The target is a DUF3253 domain-containing protein from Methylovirgula sp. 4M-Z18, and the sequence used may be just one domain of it. Its binding site is mostly helical and mixes nonpolar side chains with charged ones, with a few loop residues contributing.

Target sequence: MDDILIAMCADVGAEKTIDPIAAAKAAGEARGGDELAWRSLLTEVRQTAVGLARQGKLVIYRKGKPADPDDFRGVYRIGLPRSE

The binder was a nanobody (VHH), numbered here sequentially along its chain rather than by an antibody scheme.

Starting sequence: QVQLVESGGGSVQAGGSLRLSCAASGNLSNYPLVGWFRQAPGKEREGVAALLRGQNSTYYADSVKGRFTVSLDNAKNTVYLQMNSLKPEDTALYYCAAHSRRPGRSGDTYIVKFYWGQGTQVTVSA

Backbone model:
């Protein structure tokens, strides 16, 4: 999961972010699951994104701004750390 | 489209080493993820080791850290997996994989496409 999230975030670049659903779909395919396997992976995507954000490798974004990986709710996106 | 062909699998005793190779028909350095996955019987396919282009970094699963090394030879367009200190639990079918983004529209259209090799069997006996 870590590898997939990091690769997707890096591919879109620091100026963009990825949708957790897209990450779950990629993980489902990588595990050999069917087209619906991603539904059960959304919690793991969130946990993985939080873990990577705690390590400073990725950032949780809400409404285009960095959010606290230990205290956020609702719709979020995942991206690279930004210089500014 | 990239075509991937693995080689180098086989049987080895625990503590032994193997080197897997994955020859590609296309330039692997253009892919956000290039690496190795494995699947043991009755288990889900799992990521083992990968080269992550945008981070200029490597990924290893916790179960293989310190024992496996992934590398790329750009001149030969070949990805390697050096497997040392092999354990019976490393027994699996090993797949070379590359991840690309399919073109999409704005919104939720980041679509990942994985390209897979045929797999090469690694068997580690006690």
């Amino acid at each position: 999961m870590d590898d997939i999230l990091i690769a997707m975030c890096a591919d879109v670049g620091a100026e963009k972010t990825i949708d957790p659903i897209a990450a779950a779909k990629a993980a489902g395919e990588a595990r050999g699951g069917d087209e619906l396997a991603w539904r059960s992976l959304l919690t793991e995507v969130r946990q993985t994104a939080v873990g990577l954000a705690r390590q400073g490798k990725l950032v949780i974004y809400r409404k285009g701004k960095p959010a606290d990986p230990d205290d956020f709710r609702g719709v979020y996106r995942i991206g690279l750390p930004r210089s500014e | 489209q990239v075509q991937l062909v693995e080689s180098g699998g086989g049987s080895v005793q625990a503590g032994g080493s193997l080197r897997l190779s994955c020859a590609a028909s296309g330039n692997l350095s253009n892919y956000p993820l290039v690496g190795w996955f494995r699947q043991a019987p009755g288990k889900e396919r799992e990521g083992v080791a990968a080269l992550l282009r945008g981070q200029n970094s490597t990924y290893y699963a916790d179960s293989v850290k310190g024992r496996f090394t992934v590398s790329l030879d750009n001149a030969k367009n070949t990805v390697y997996l050096q497997m040392n200190s092999l354990k019976p639990e490393d027994t699996a079918l090993y797949y070379c994989a590359a991840h690309s983004r399919r073109p999409g529209r704005s919104g939720d259209t980041y679509i990942v496409k994985f390209y897979w090799g045929q797999g090469t069997q690694v068997t580690v006996s006690a």

All structures and all shifts in binding described here were computed, and none was checked by measurement.

At the start, the binder's CDR1 and CDR2 lay along the target helix running from D2 to V12. CDR3 reached from that helix to a second stretch, A22 to R31, where the binder's framework residues F37, R45 and W116 also made contact. Each variant carried one change to the binder and was compared with the parent, meaning the best design up to that point.

The first change was G54R in CDR2, where the glycine only grazed the target's A10. The model indicated severely impaired binding. The variant could not be placed on the target with confidence, so there were no contacts to explain the result. The starting design remained the parent.

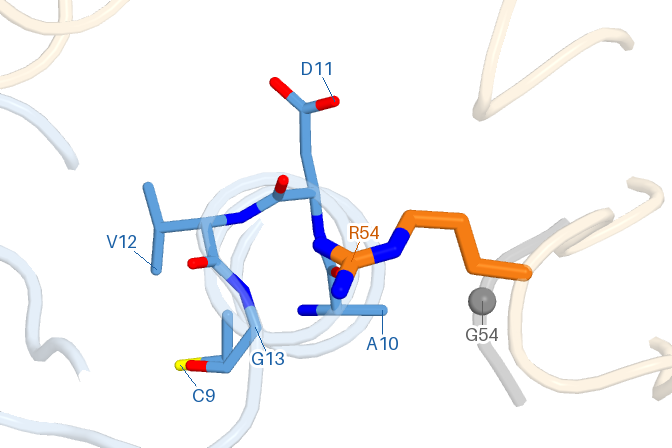
G54R is laid onto the parent's pose near the target's A10, D11 and V12, with the old side chain in gray, the new one in orange and target residues in blue. Here and below, any dashes link polar atoms that lie close in one sampled model; the text goes by what most predictions agree on, which may be fewer bonds.

Y110M changed a CDR3 tyrosine that rested against the target's M8, D11, V12 and I18 and formed a hydrogen bond with D11. The predicted outcome was a large loss of affinity. Again no reliable pose emerged. Methionine is hydrophobic but has neither a flat ring nor a hydroxyl, so it probably could not cover the nonpolar patch and pair with the aspartate as tyrosine did. The parent kept Y110.

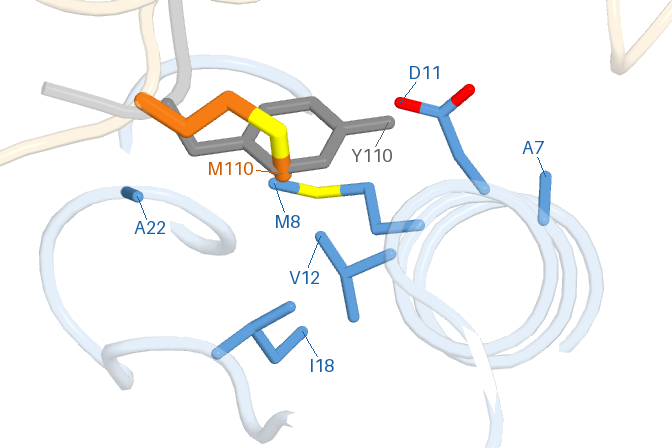
Y110M is shown with the target's M8, D11, V12 and I18.

H99L, also in CDR3, replaced a histidine lying against the target's A7 and M8. Binding was predicted to rise sharply. Yet the leucine made no persistent contact with the target, so new packing across the interface does not explain the gain. Perhaps a polar imidazole was poorly suited to those nonpolar neighbors, or leucine better supported the binder's own loop. H99L was carried forward as the new parent.

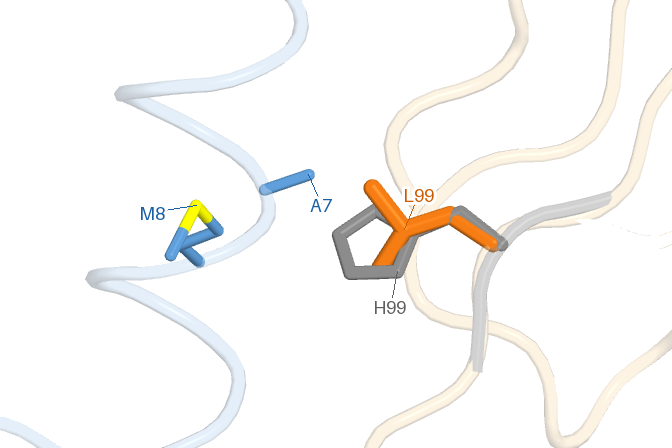
H99L is shown beside the target's A7 and M8.

T109S removed a methyl group from a CDR3 threonine that had no lasting contact with the target. Modelled binding was essentially unaltered. Serine likewise stayed clear of the target, as might be expected for a conservative change away from the contact surface. It was not retained.

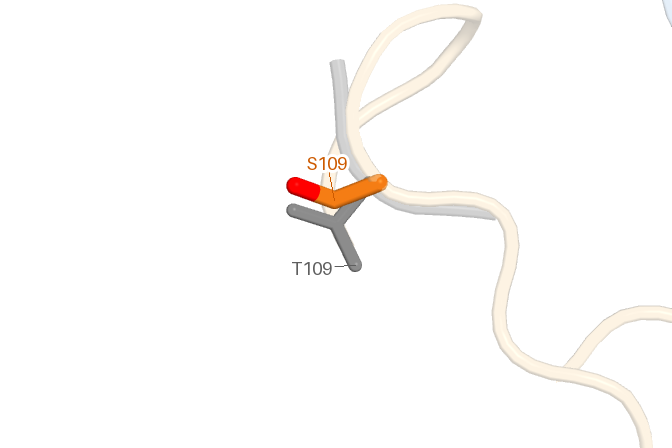
T109S is shown with no target residue close enough to be drawn.

R101Y replaced a CDR3 arginine that only brushed the target's D11 and V12. The prediction was a large loss of affinity. The new tyrosine did pack against the target's M8, V12, I18 and A22, but the binder's Y110 lost its packing on M8 and D11 and its hydrogen bond to D11. The two rings apparently competed for one patch, which illustrates why new contacts must be weighed against those they displace. The parent kept R101.

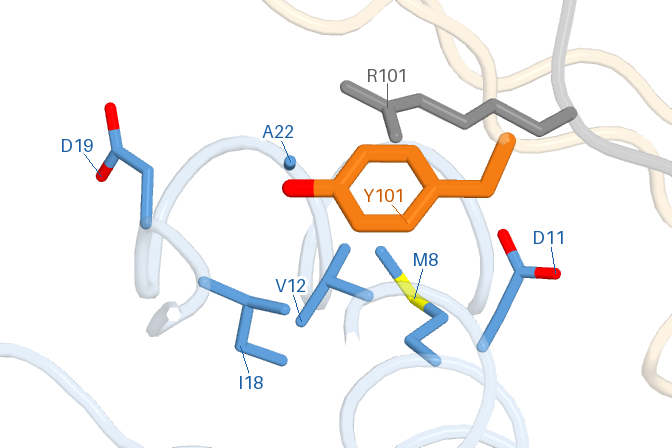
R101Y is shown with the target's M8, D11, V12, I18 and A22.

G54D put an aspartate in place of the CDR2 glycine that lightly touched the target's A10. Predicted binding dropped steeply. No dependable pose was found, so any explanation is tentative, but a carboxylate here would lie near the target's D11, and the like charges may have repelled each other. The change was discarded.

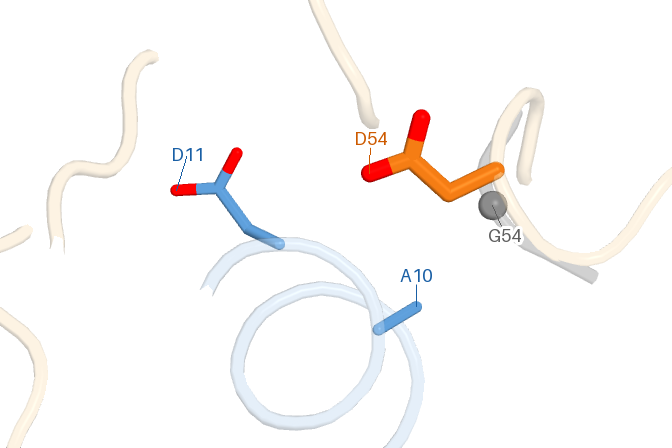
G54D is laid onto the parent's pose beside the target's A10 and D11.

P32T changed a CDR1 proline that sat against the target's A7 and D11. The model indicated greatly impaired binding. Threonine kept both contacts and even added a hydrogen bond to D11, but the binder's L33 lost contact with the target's I4, and its Y110 stopped packing on D11. A polar, branched side chain may have shifted its neighbors at a cost that one hydrogen bond could not repay. The parent was unchanged.

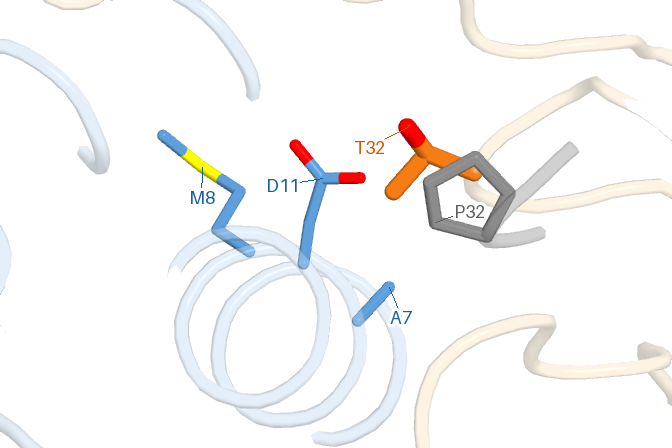
P32T is shown with the target's A7, M8 and D11.

Y110W enlarged the ring of the CDR3 tyrosine, which in this parent packed against the target's M8, D11 and V12 and hydrogen-bonded to D11. The predicted outcome was a loss of affinity. Tryptophan touched only V12. Its indole can donate a hydrogen bond, but the larger ring system presumably could not sit with that donor facing D11. Tyrosine stayed.

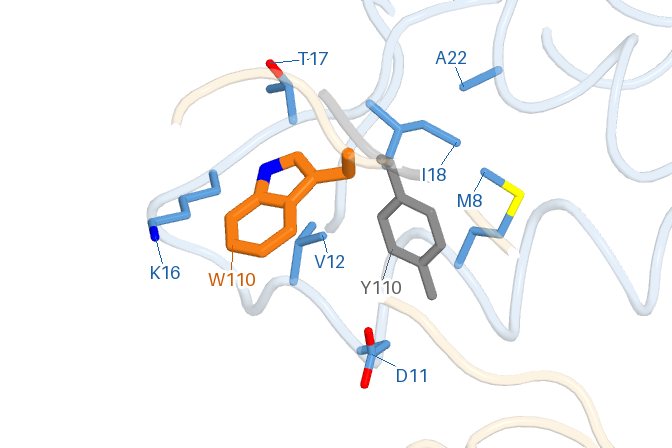
Y110W is shown among the target's M8, D11, V12 and I18.

Y110F removed only the hydroxyl from the same tyrosine, with its packing on the target's M8, D11 and V12 and its bond to D11. Binding was predicted to fall sharply. Phenylalanine also retained only the V12 contact. This was the cleanest test of the hydroxyl, and it suggests that the bond to D11 also held the ring in place against M8. The change was not kept.

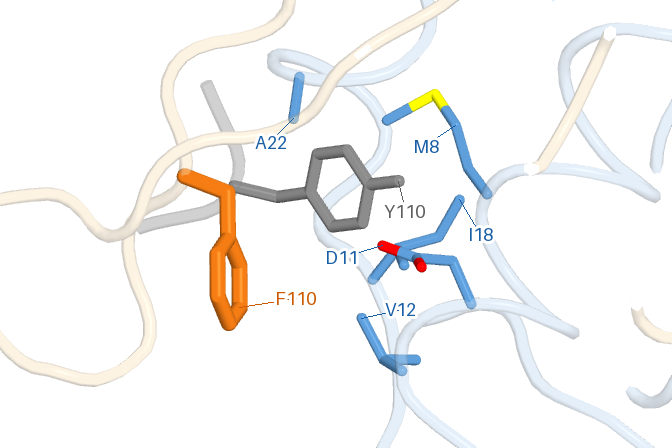
Y110F is shown with the target's M8, D11, V12 and I18.

Y110R offered a positive charge in place of that ring and its hydrogen bond to the target's D11. Modelled binding was impaired. A salt bridge was chemically possible, but the arginine formed no steady contact with the target at all. Taken together, the four substitutions suggest that this position needed both a ring and a precisely placed donor. The parent again kept Y110.

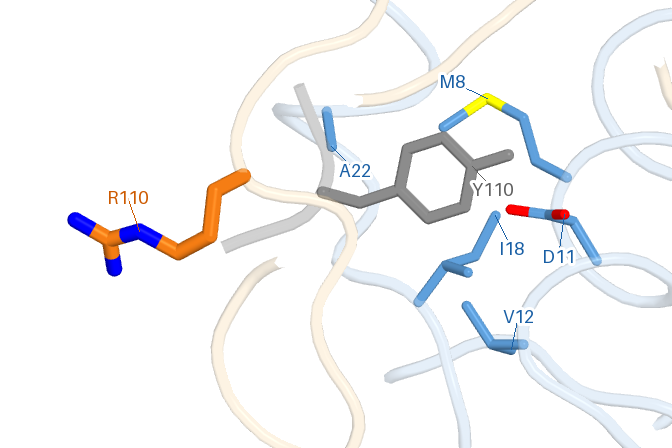
Y110R is shown near the target's M8, D11, V12 and I18.

P32M introduced methionine for the CDR1 proline that packed on the target's A7 and D11. The prediction was a gain of affinity. Methionine preserved both contacts and reached the target's M8 as well. Elsewhere, the binder's R53 regained a salt bridge with D11 and its Y110 regained contact with I18, both present in the starting design, while its V112 left the target's A26. Compared with threonine, a long, flexible, nonpolar side chain seems to have suited this face of the helix. The new parent carried both H99L and P32M.

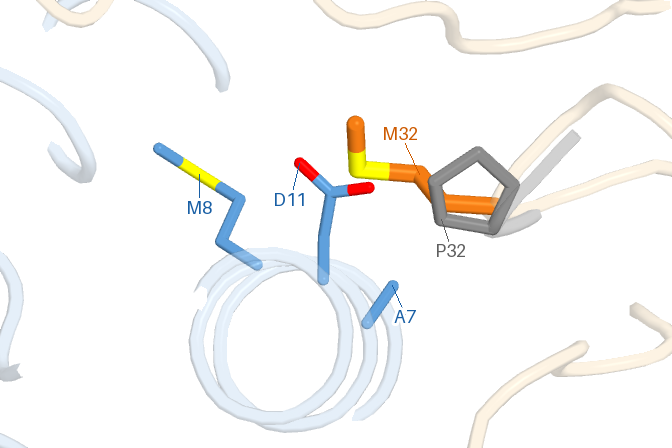
P32M is shown with the target's A7, M8 and D11.

V112F enlarged a CDR3 valine that lay against the target's M8. Predicted binding stayed about level. Phenylalanine still touched only M8, but contacts shifted around it. The binder's D108 gained a backbone hydrogen bond to the target's R77, and its K113 gained a salt bridge with E29. Meanwhile its E44 lost contact with the target's R31, and its Y110 lost both the M8 packing and the bond to D11. These gains and losses may have roughly cancelled, and valine was retained.

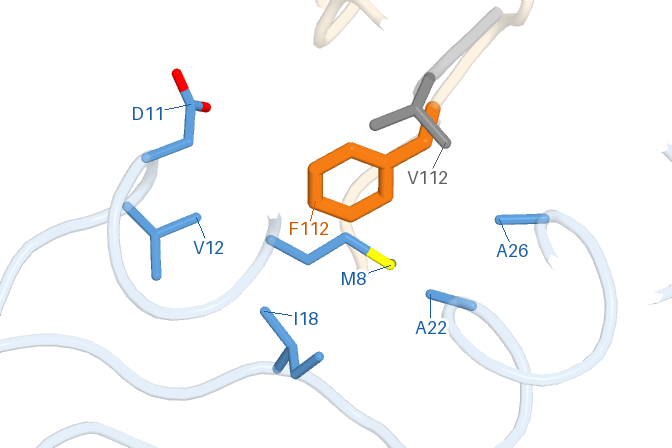
V112F is shown with the target's M8, V12, I18, A22 and A26.

F114K changed a CDR3 phenylalanine that packed against the target's I4, A26, E29 and A30 and made a backbone hydrogen bond to E29. The model indicated severely impaired binding. The variant had no trustworthy pose. Despite the nearby glutamate, this surface is largely nonpolar, and a slender, charged lysine was probably a poor substitute for the ring covering it. The parent kept F114.

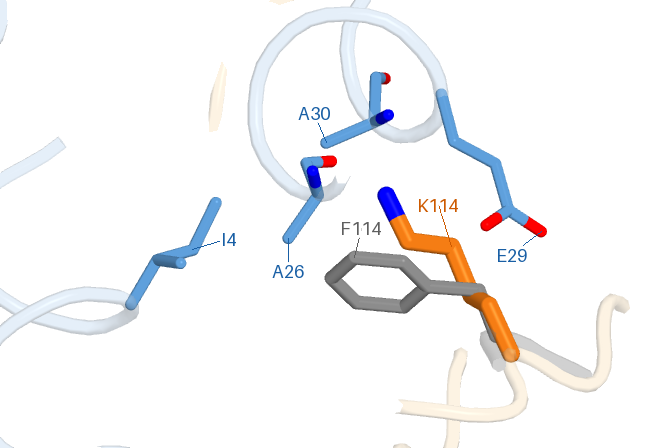
F114K is laid onto the parent's pose among the target's I4, A26, E29 and A30.

F114M placed a flexible hydrophobic side chain at the same position, where the ring had spanned the target's I4, A26, E29 and A30. The predicted outcome was a large loss of affinity. Methionine reached only I4 and A30, and the backbone bond to E29 was gone. Although the binder's V112 picked up A26, its F37 lost A30, and its R45 lost both hydrogen bonds to the backbone of E29 and A30. Hydrophobicity alone appeared insufficient, and the ring's bulk and shape probably helped seat the neighboring framework. Phenylalanine stayed.

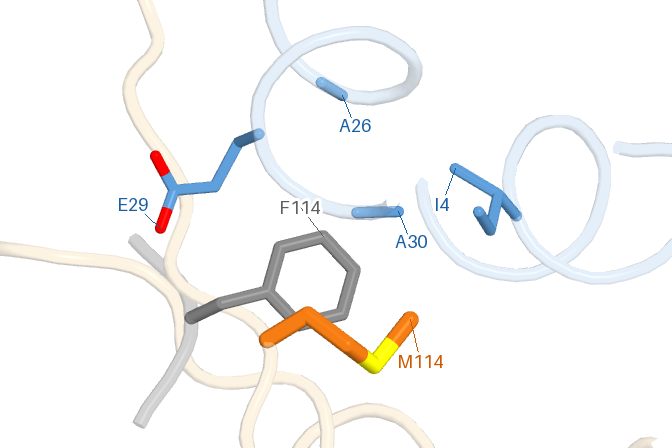
F114M is shown with the target's I4, A26, E29 and A30.

R105S replaced a CDR3 arginine that had no sustained contact with the target. Binding was predicted to hold roughly steady. Serine made no such contact either, suggesting that neither length nor charge mattered much here. The change was not carried forward.

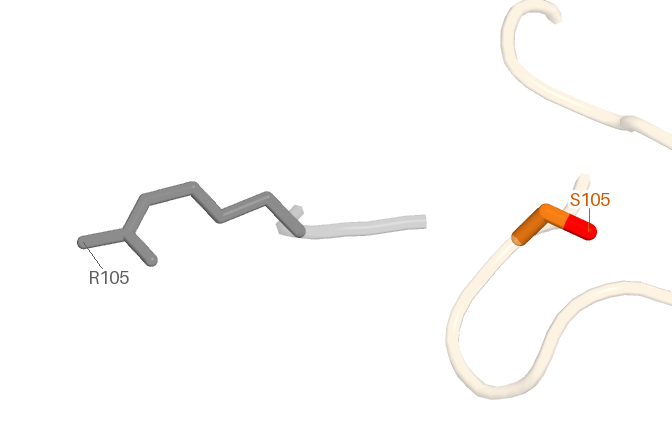
R105S is shown with the parent laid onto the variant's pose and no target residue near enough to be drawn.

G54R was then made in the parent carrying H99L and P32M, where the glycine still only grazed the target's A10. This time the model indicated improved binding. The arginine packed against A10 and D11 and formed a salt bridge with D11, while the binder's R53 gave up its own bridge to that residue. A positive charge suits this acidic spot, consistent with the poor showing of aspartate. However, the same change had been strongly unfavorable in the starting design, so its benefit apparently depended on the surroundings created by H99L, P32M or both, and no variant separated those possibilities. G54R was kept.

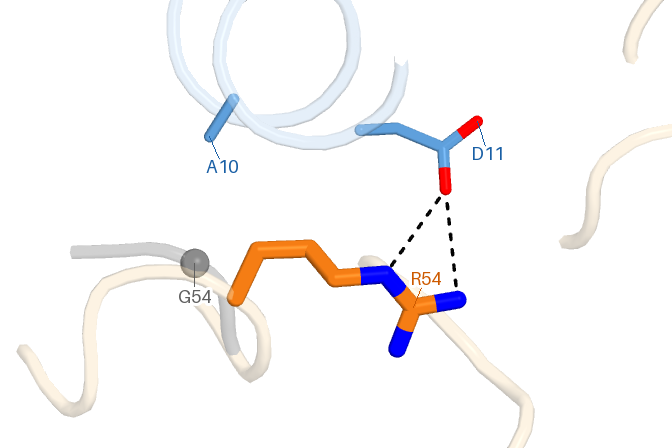
G54R is shown with the target's A10 and D11.

The best design overall therefore combined P32M, G54R and H99L. It had a confidently modelled interface and was predicted to bind far better than the starting design.

Final sequence: QVQLVESGGGSVQAGGSLRLSCAASGNLSNYMLVGWFRQAPGKEREGVAALLRRQNSTYYADSVKGRFTVSLDNAKNTVYLQMNSLKPEDTALYYCAALSRRPGRSGDTYIVKFYWGQGTQVTVSA

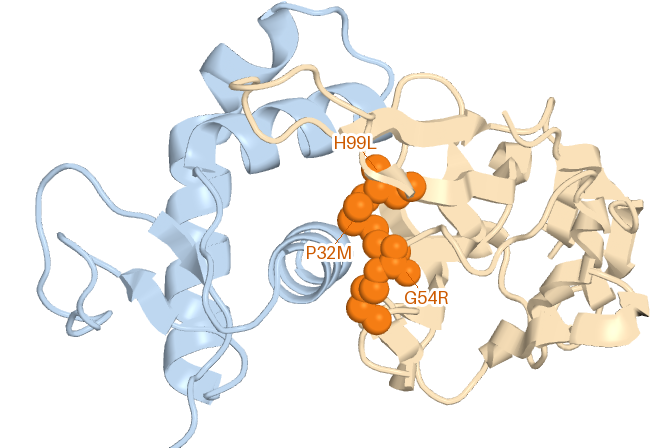
The whole final complex is shown with the target in pale blue, the binder in pale orange and the side chains that differ from the start as orange spheres.

For this target, the predictions favor a binder built around two aromatic CDR3 residues. Position 110 needs tyrosine, covering the target's M8, V12 and I18 while hydrogen-bonding to D11. Position 114 favors phenylalanine against the target's I4, E29 and A30, beside the framework contacts that the binder's F37, R45 and W116 make around A30. Along the target's first helix, the predictions prefer methionine at binder position 32, leucine over histidine at 99 and, with those two in place, arginine at 54 to pair with D11. Binder positions 105, 109 and 112 tolerated the one change tried at each.

The predictions argue against replacing either key aromatic, adding a competing ring at binder position 101, or placing threonine at 32 or aspartate at 54. Above all, they caution against adding a contact near the target's M8 and D11 at the expense of those the binder's Y110 already makes.